# Reading the interface between a minibinder and a DUF4381 protein

The target is a DUF4381 domain-containing protein from Persicobacter, possibly just one domain of it. Nothing here is measured: every structure and every effect on binding is a prediction.

Target sequence: MDNPNFSSIKLHEPEAITFAFQAVGWKIMTAITLVALAYFISRRLLQYFRHQYRREAIRSILQFKDHDMEAWVNHLSINIKCVAITTYGRPQVAALSGDAWLEFLSKKCPKTDAQPLSLLLQSTYNIGVLKNLTAAQRKNLQYSVIYWIQHHA

The starting minibinder, 73 residues long: PLEFFKKNIKAIAEIDKILELLFDKIDDFPVKPYFIDDEDELEKSYNYIKSLPEKLITQITTFVTTNLSVLNN

Backbone model:
């Protein structure tokens, strides 16, 4: 049982030319996959930098020194509204108020807790509600605004 | 055959997913103290986020090294 050697069957095949051509094709395909990786990394970096306005809004909220509850609640409301305008455009967002505004916020970020956002809106319009907020409620308001800014749409 | 390139496509997708996760978690980094009061849990969360760049570098290095080896041979 001498090995029925398949290499002897291929003696008259142009496998050397075929292998040389496939080796060049192999290297070209490998180079394309390296370029594809660079493209995807570049695309993610561009996405990261395009979302800089969200990070700036969050930094502004976190760095706000809370000397006045009215100033604080207005700062939160302004930041979330500005982020929404930047993302979705002034015509869609600028006229929204009350329940329409809450519905928009919930629609653009379904995972957000609507109750703290409703309380934010009430606190903006009603000084009595604002002054009765507990420390836990204030923390939750701020967190919910930050969460929406990070995760909407 | 095509098995090598199927592996390459999968590796690129995994690197892309790690990049997405890293950039999402970096944005969470400054807000974690506001809802994690347990110091040990907070530290675990930060250590996880800090591990993502190392994981990313390892996978990119492996991909590039493997594919450059093919080009040099």

The binder lays two helices against a helical surface of the target. Along its first helix, Phe4 and Phe5 meet target Trp26, Ile12 and Ile15 cover target Leu37, and Leu19 and Phe23 lie against target Arg44. Binder Asp16 and Glu20 form salt bridges with that arginine, and Asp27 forms one with target Arg55. Farther along, binder Tyr34 and Phe35 reach target Leu62 and Tyr143, respectively. The second helix brings binder Phe63, Asn67, Val70 and Leu71 to the target stretch from Trp26 to Leu37.

Each round mutates the parent sequence, meaning the best design so far, and is judged against it.

## Round 1: D24E/F63L

Relative to the parent sequence, D24E/F63L leaves the predicted association essentially unaltered. Binder Phe63 spans target Thr33, Leu34 and Leu37, whereas the smaller leucine reaches only Leu37. Binder Phe5 and Asn67 also lose contacts with target Thr33, and position 24 has no lasting partner with either acid. This patch seems to tolerate some thinning, but neither mutation is kept.

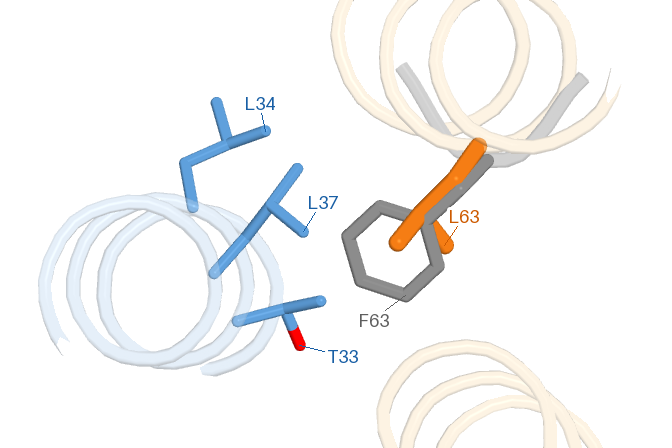
F63L beside target Thr33, Leu34 and Leu37, with the old side chain gray, the new one orange and target residues blue. In every panel, a dashed line is a polar contact in that particular model; some don't hold up in repeat predictions, and the text doesn't count them.

## Round 2: F35Y/S45E

The computed verdict on F35Y/S45E is beneficial. Binder Phe35 simply rests against target Tyr143. Tyrosine keeps that contact, leans on target Lys139, and hydrogen-bonds to target Gln142 and the backbone of Tyr143. Binder position 45 stays clear of the target, so the new hydroxyl is the likelier cause, though this round cannot separate the mutations. Both enter the parent sequence.

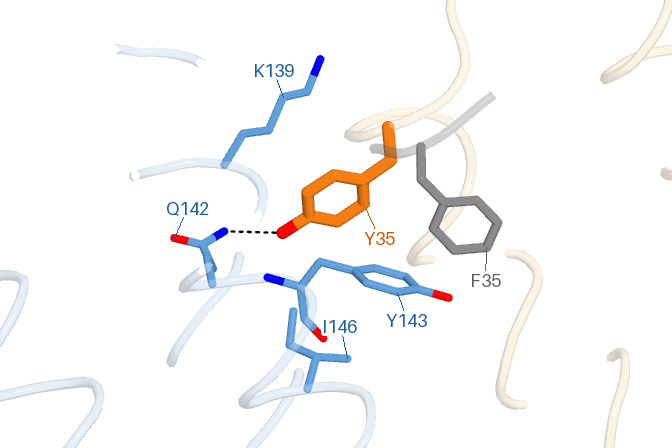
F35Y with target Lys139, Gln142, Tyr143 and Ile146.

## Round 3: Y35F

Carrying Y35F, the binder is expected to attach less firmly. The ring still lies against target Lys139 and Tyr143, but the hydrogen bonds to Gln142 and the Tyr143 backbone disappear. With binder Glu45 still in place, this reversal isolates the hydroxyl and supports crediting it with the previous gain. Tyr35 stays.

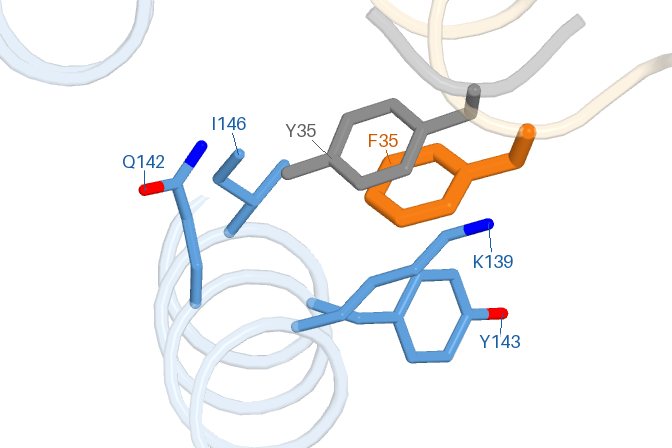
Y35F with target Lys139, Gln142, Tyr143 and Ile146.

## Round 4: F4I/Y34T

For F4I/Y34T, the modelled interface binds far worse, and the binder cannot be placed reliably. In the parent sequence, Phe4 touches target Trp26, while Tyr34 touches target Leu62 and hydrogen-bonds through its backbone to target Lys139. Both rings give way to smaller, beta-branched side chains, which may lack the reach. Either could be responsible, and both are dropped.

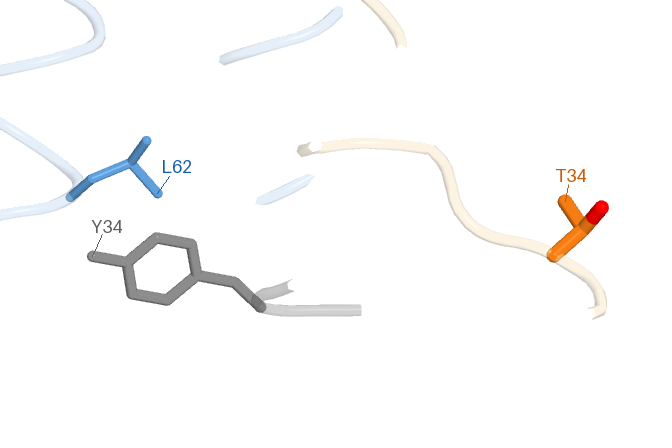
Y34T near target Leu62, with the variant superimposed on the earlier design's pose.

## Round 5: I36S

The predicted outcome for I36S, compared with the parent sequence, is a wash. Binder position 36 sits in a loop, where neither isoleucine nor serine holds onto the target. Although it adjoins Tyr35, its own side chain appears to matter little. The parent sequence stands.

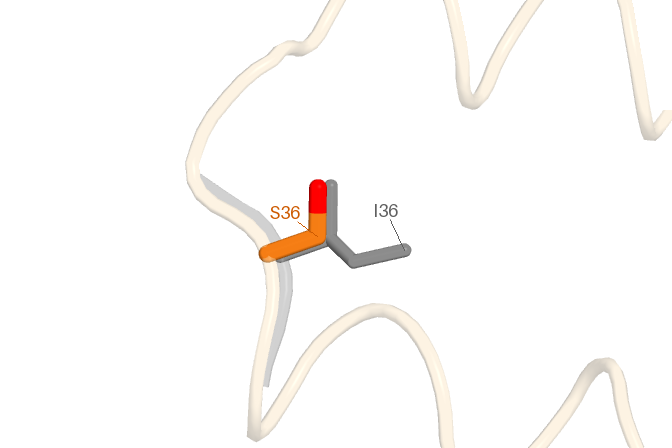
I36S, with no target residue close enough to draw.

## Round 6: F23I/Y34D

Relative to the parent sequence, F23I/Y34D greatly weakens the predicted association, leaving no trustworthy placement. Binder Phe23 had rested against target Arg44 and Tyr48, surfaces that suit a flat ring. Aspartate at binder position 34 would put a charge near greasy target Leu62. Either change could plausibly disrupt the fit, and neither is retained.

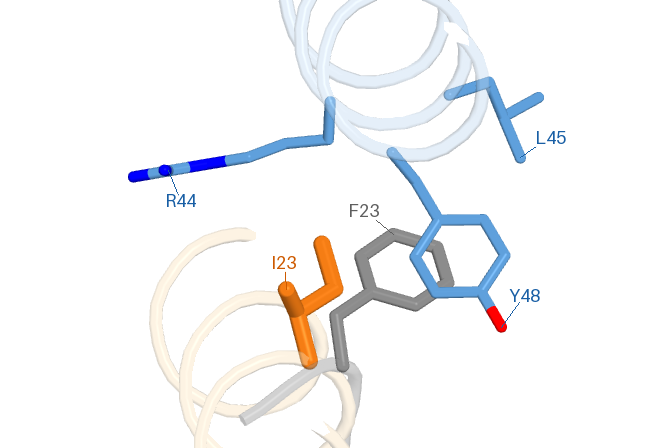
F23I near target Arg44, Leu45 and Tyr48, with the variant superimposed on the earlier design's pose.

## Round 7: L19I/Y35F

For L19I/Y35F, the computed verdict is strongly detrimental, with no dependable binding arrangement. Y35F removes the hydroxyl that bonds to the target, but alone it cost less. That suggests added harm at binder position 19, where leucine fits against target Ile41 and Arg44. Isoleucine is the same size but branches nearer the backbone, which may suit this spot less well. The pair is discarded.

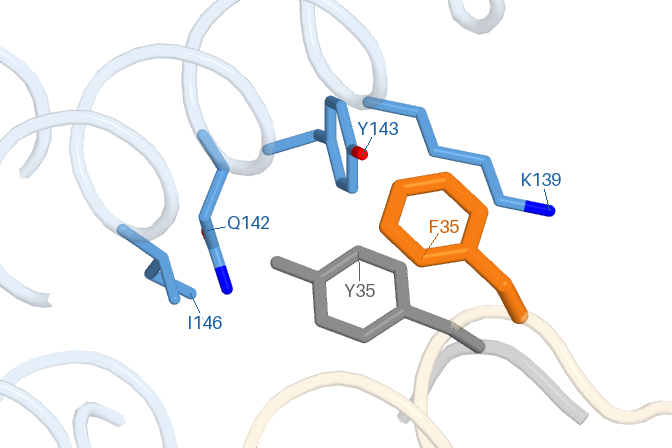
Y35F with target Lys139, Gln142, Tyr143 and Ile146.

## Round 8: F5H/Y34L/N67Q

With F5H/Y34L/N67Q, the binder is expected to attach much less firmly, and its position becomes uncertain. Binder Phe5 had covered target Trp26, Met29 and Thr33, and histidine is more polar. Binder Asn67 had hydrogen-bonded to target Thr33, and glutamine is longer. Leucine at binder position 34 offers target Leu62 a greasy partner but no ring. Tyr34 keeps turning up in large losses, though never alone. Nothing carries forward.

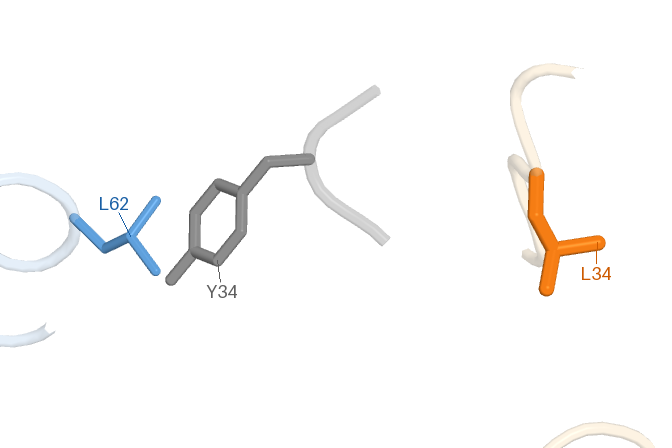
Y34L near target Leu62, with the variant superimposed on the earlier design's pose.

## Round 9: P33K

For P33K, the modelled interface binds far better. Neither proline nor lysine at binder position 33 makes lasting contact with the target, yet other residues gain. Binder Phe23 recovers a contact with target Leu45, Val31 meets target Tyr143, and Tyr34 hydrogen-bonds to target Gln142. Proline lacks the backbone NH that helices use for hydrogen bonding, so replacing it probably lets this part of the first helix settle more favorably. Lys33 joins the parent sequence.

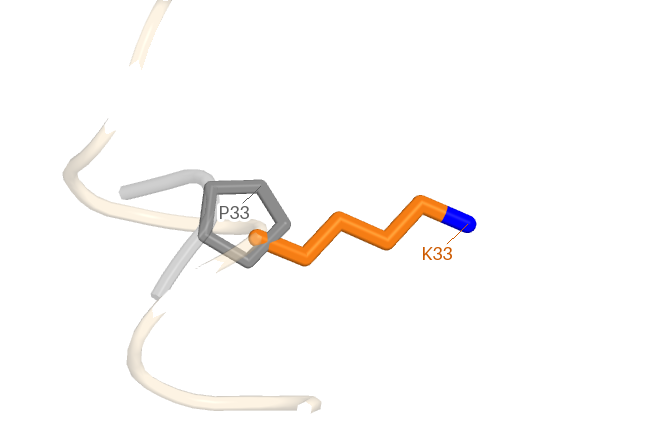
P33K, with no target residue close enough to draw.

## Round 10: I12V/E20I/I60T

Against the new parent sequence, the predicted outcome for I12V/E20I/I60T is a loss. Binder Val12 still reaches target Leu37 and Phe40. Binder Ile20 touches target Arg44 but cannot form a salt bridge. On the second helix, Thr60 gives up isoleucine's contact with target Ile41 and only grazes target Leu37. Reduced hydrophobic cover is a plausible cause, although no mutation is isolated. All are dropped.

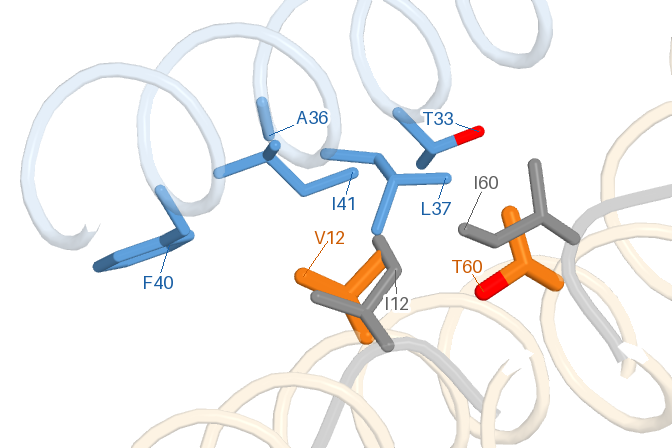
I12V and I60T with target Thr33, Ala36, Leu37, Phe40 and Ile41.

## Round 11: V70I

Relative to the parent sequence, V70I makes no real difference to the predicted association. Near the end of the binder's second helix, valine and isoleucine both rest against target Thr30. The extra carbon finds no new partner, so Val70 remains.

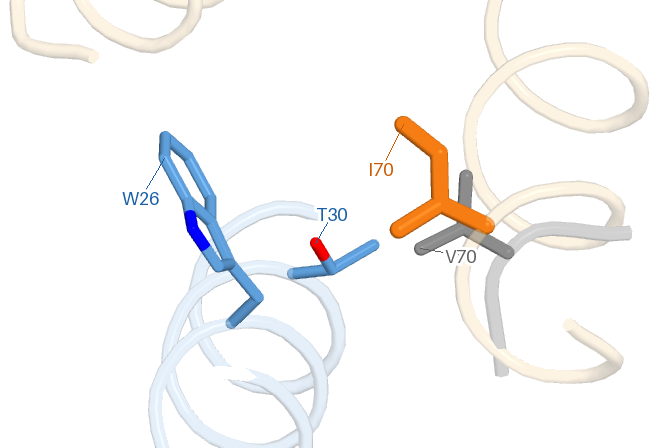
V70I with target Trp26 and Thr30.

## Round 12: P1I

The computed verdict on P1I is detrimental. Both proline and isoleucine at the binder's N-terminus touch target Trp26, so the contacts do not explain the result. Proline rings often stack well on tryptophan, which might contribute. Pro1 stays.

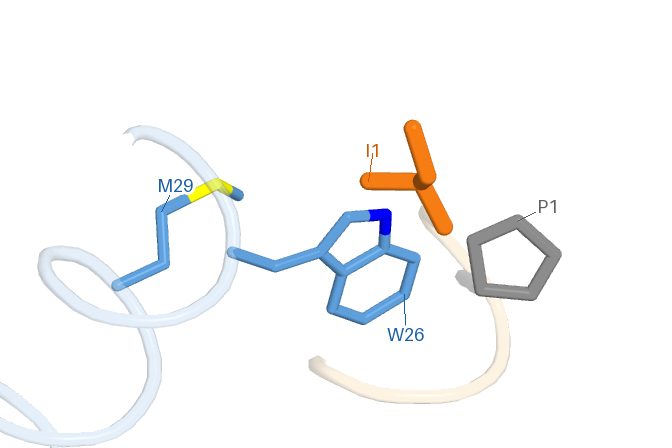
P1I with target Trp26 and Met29.

## Round 13: F5Y/F23Y/V31P

Carrying F5Y/F23Y/V31P, the binder is expected to attach far less firmly, and it shifts on the target. Binder Tyr5 keeps target Trp26 but loses Met29, Thr30 and Thr33. Binder Tyr23 hydrogen-bonds to the backbone of target Arg44 but leaves Leu45 and Tyr48. Binder Val31 had nestled against target Tyr143 and Ile146, whereas proline only brushes Tyr143 and may distort the helix.

New contacts form elsewhere, but binder Ile12, Ile15 and Leu19 all lose hydrophobic partners. The variant is set aside.

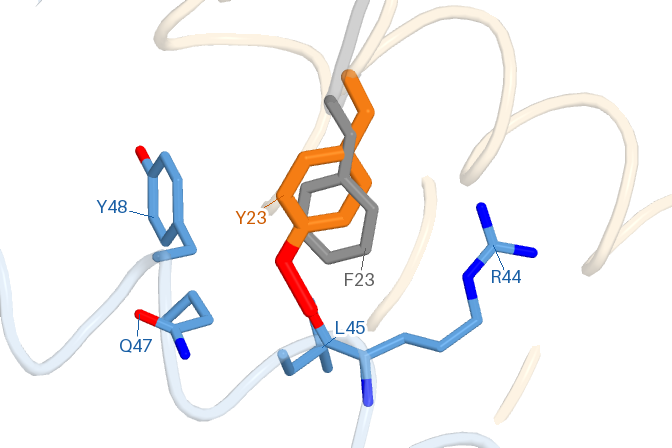
F23Y with target Arg44, Leu45, Gln47 and Tyr48, the old binder superimposed on the new pose.

## Round 14: F23Y/F63I/N67D

For F23Y/F63I/N67D, the modelled interface binds far worse. Binder Tyr23 again loses target Leu45, hinting that a hydroxyl is awkward here. Binder Ile63 scarcely reaches target Leu37, and Asp67 stays against target Thr30 and Leu34 without the hydrogen bond to Thr33. Round 1 tolerated similar contact losses on this helix, so they may not be the whole explanation. The parent sequence is unchanged.

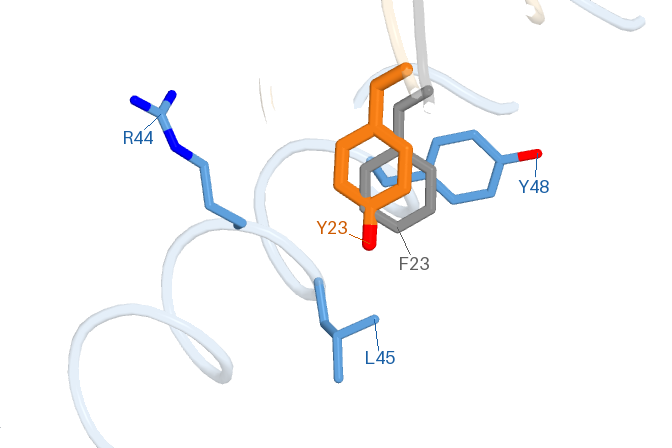
F23Y with target Arg44, Leu45 and Tyr48.

## Round 15: Y34F/Y35R

The predicted outcome for Y34F/Y35R is a large loss against the parent sequence. Binder Phe34 still touches target Leu62, and Arg35 still touches target Tyr143, but the hydrogen bonds of both tyrosines vanish, leaving target Gln142 without either partner. Arginine also brings positive charge near target Lys139. Staying in contact seems insufficient here, and both tyrosines are retained.

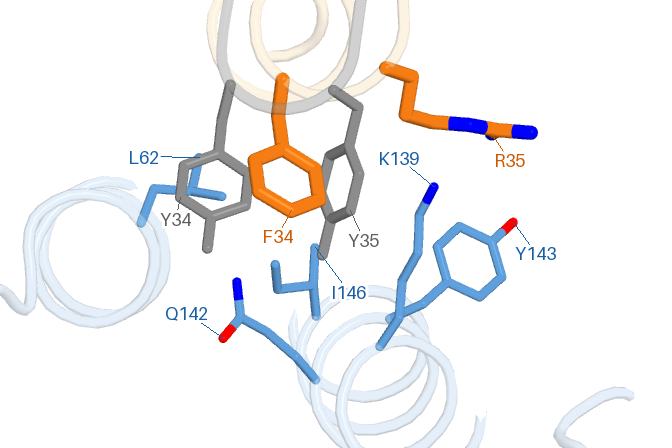
Y35R and Y34F with target Leu62, Lys139, Gln142, Tyr143 and Ile146.

## Round 16: E20D/V31A

Relative to the parent sequence, E20D/V31A sharply weakens the predicted association. Binder Asp20 preserves the salt bridge to target Arg44. Alanine at binder position 31, however, only skims target Tyr143, Ile146 and Gln150, and binder Tyr35 loses its hydrogen bond to target Gln142. An underfilled hydrophobic spot is the likelier cause, though V31A is not tested alone. Neither mutation is kept.

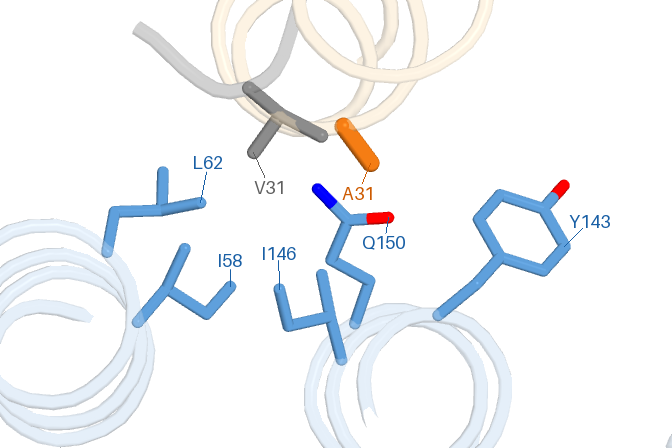
V31A with target Ile58, Leu62, Tyr143, Ile146 and Gln150.

## Round 17: Y35K/V70N

For Y35K/V70N, the computed verdict is strongly detrimental. Binder Lys35 touches target Tyr143 without tyrosine's hydrogen bonds, and binder Tyr34 lets go of target Gln142. At the other end of the interface, polar Asn70 only brushes target Trp26 and Thr30, while binder Pro1 and Phe5 leave Trp26. Both ends appear to loosen, and the variant is discarded.

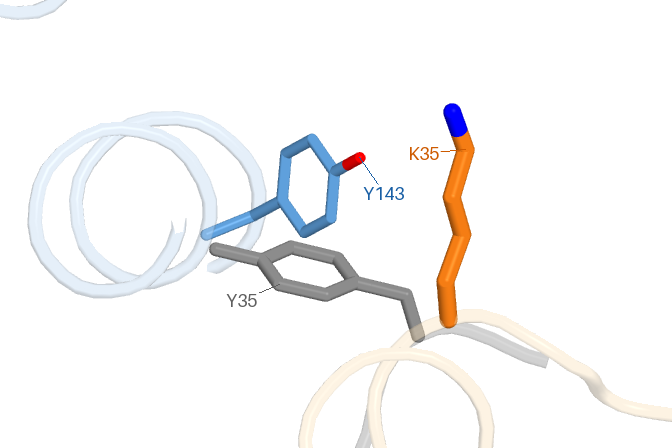
Y35K with target Tyr143, the old binder superimposed on the new pose.

## Round 18: I36S

Carrying I36S, the binder is expected to attach about as firmly as the parent sequence. As in round 5, this loop position has no persistent target partner with either side chain, even with binder Lys33 now nearby. The mutation is not adopted here.

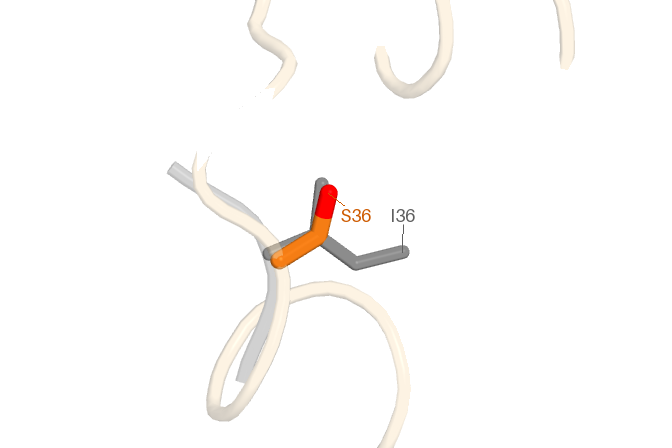
I36S, with no target residue close enough to draw.

## Round 19: E20G/I36S/P53A

For E20G/I36S/P53A, the modelled interface binds better. Binder Gly20 gives up the salt bridge and hardly meets target Arg44, so that bridge appears dispensable. Binder positions 36 and 53 remain off the interface, while Tyr35 gains a contact with target Ile146.

I36S alone was neutral, which points toward the other mutations. Replacing Pro53 may ease the second helix, echoing round 9, but its effect cannot be separated from that of E20G. All three carry forward.

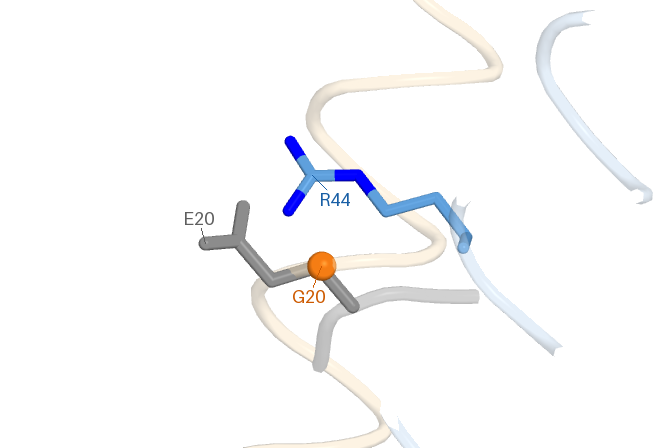
E20G with target Arg44.

## What the predictions favor

The best design overall comes from round 19 and carries E20G/P33K/F35Y/I36S/S45E/P53A. It is predicted to bind far better than the start, with a confidently modelled interface.

Final sequence: PLEFFKKNIKAIAEIDKILGLLFDKIDDFPVKKYYSDDEDELEKEYNYIKSLAEKLITQITTFVTTNLSVLNN

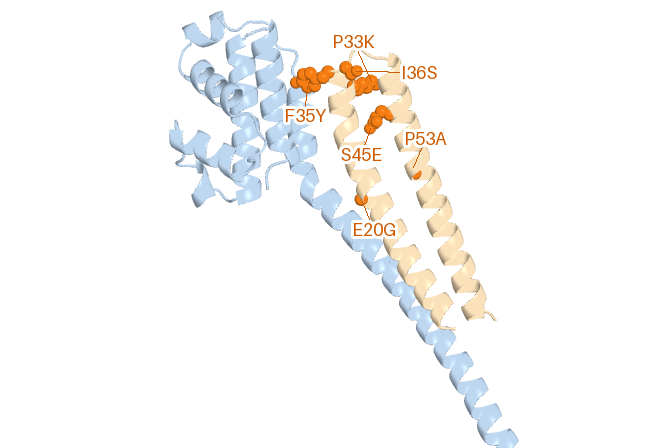
The final complex, with the target pale blue, the binder pale orange and side chains that differ from the start shown as orange spheres.

The predictions favor a long hydrophobic strip on the binder. Pro1, Phe4 and Phe5 cover target Trp26 and Met29. Ile12, Ile15, Leu19, Ile60 and a large nonpolar residue at 63 cover the target stretch from Leu34 to Ile41, while valine or isoleucine at 70 suits target Thr30. Binder Phe23 spans target Arg44, Leu45 and Tyr48, and Val31 fits against target Ile146. Much of this evidence comes from combined mutations, so individual contributions remain uncertain.

The clearest side-chain preference is tyrosine at binder position 35, with its ring against target Tyr143 and hydrogen bonds to Gln142 and the Tyr143 backbone. Tyrosine also appears favored at 34, serving target Leu62 and Gln142. Binder Asn67 keeps its hydrogen bond to target Thr33, and Asp16 and Asp27 pair with target Arg44 and Arg55, though those acids are never varied. Position 20 need not be acidic.

The predictions argue against proline at binder position 33, where lysine does much better without touching the target, but they favor proline over isoleucine at position 1. They also caution against replacing either tyrosine, shrinking Val31, changing the branching of Leu19, or making Phe5 and Phe23 more polar.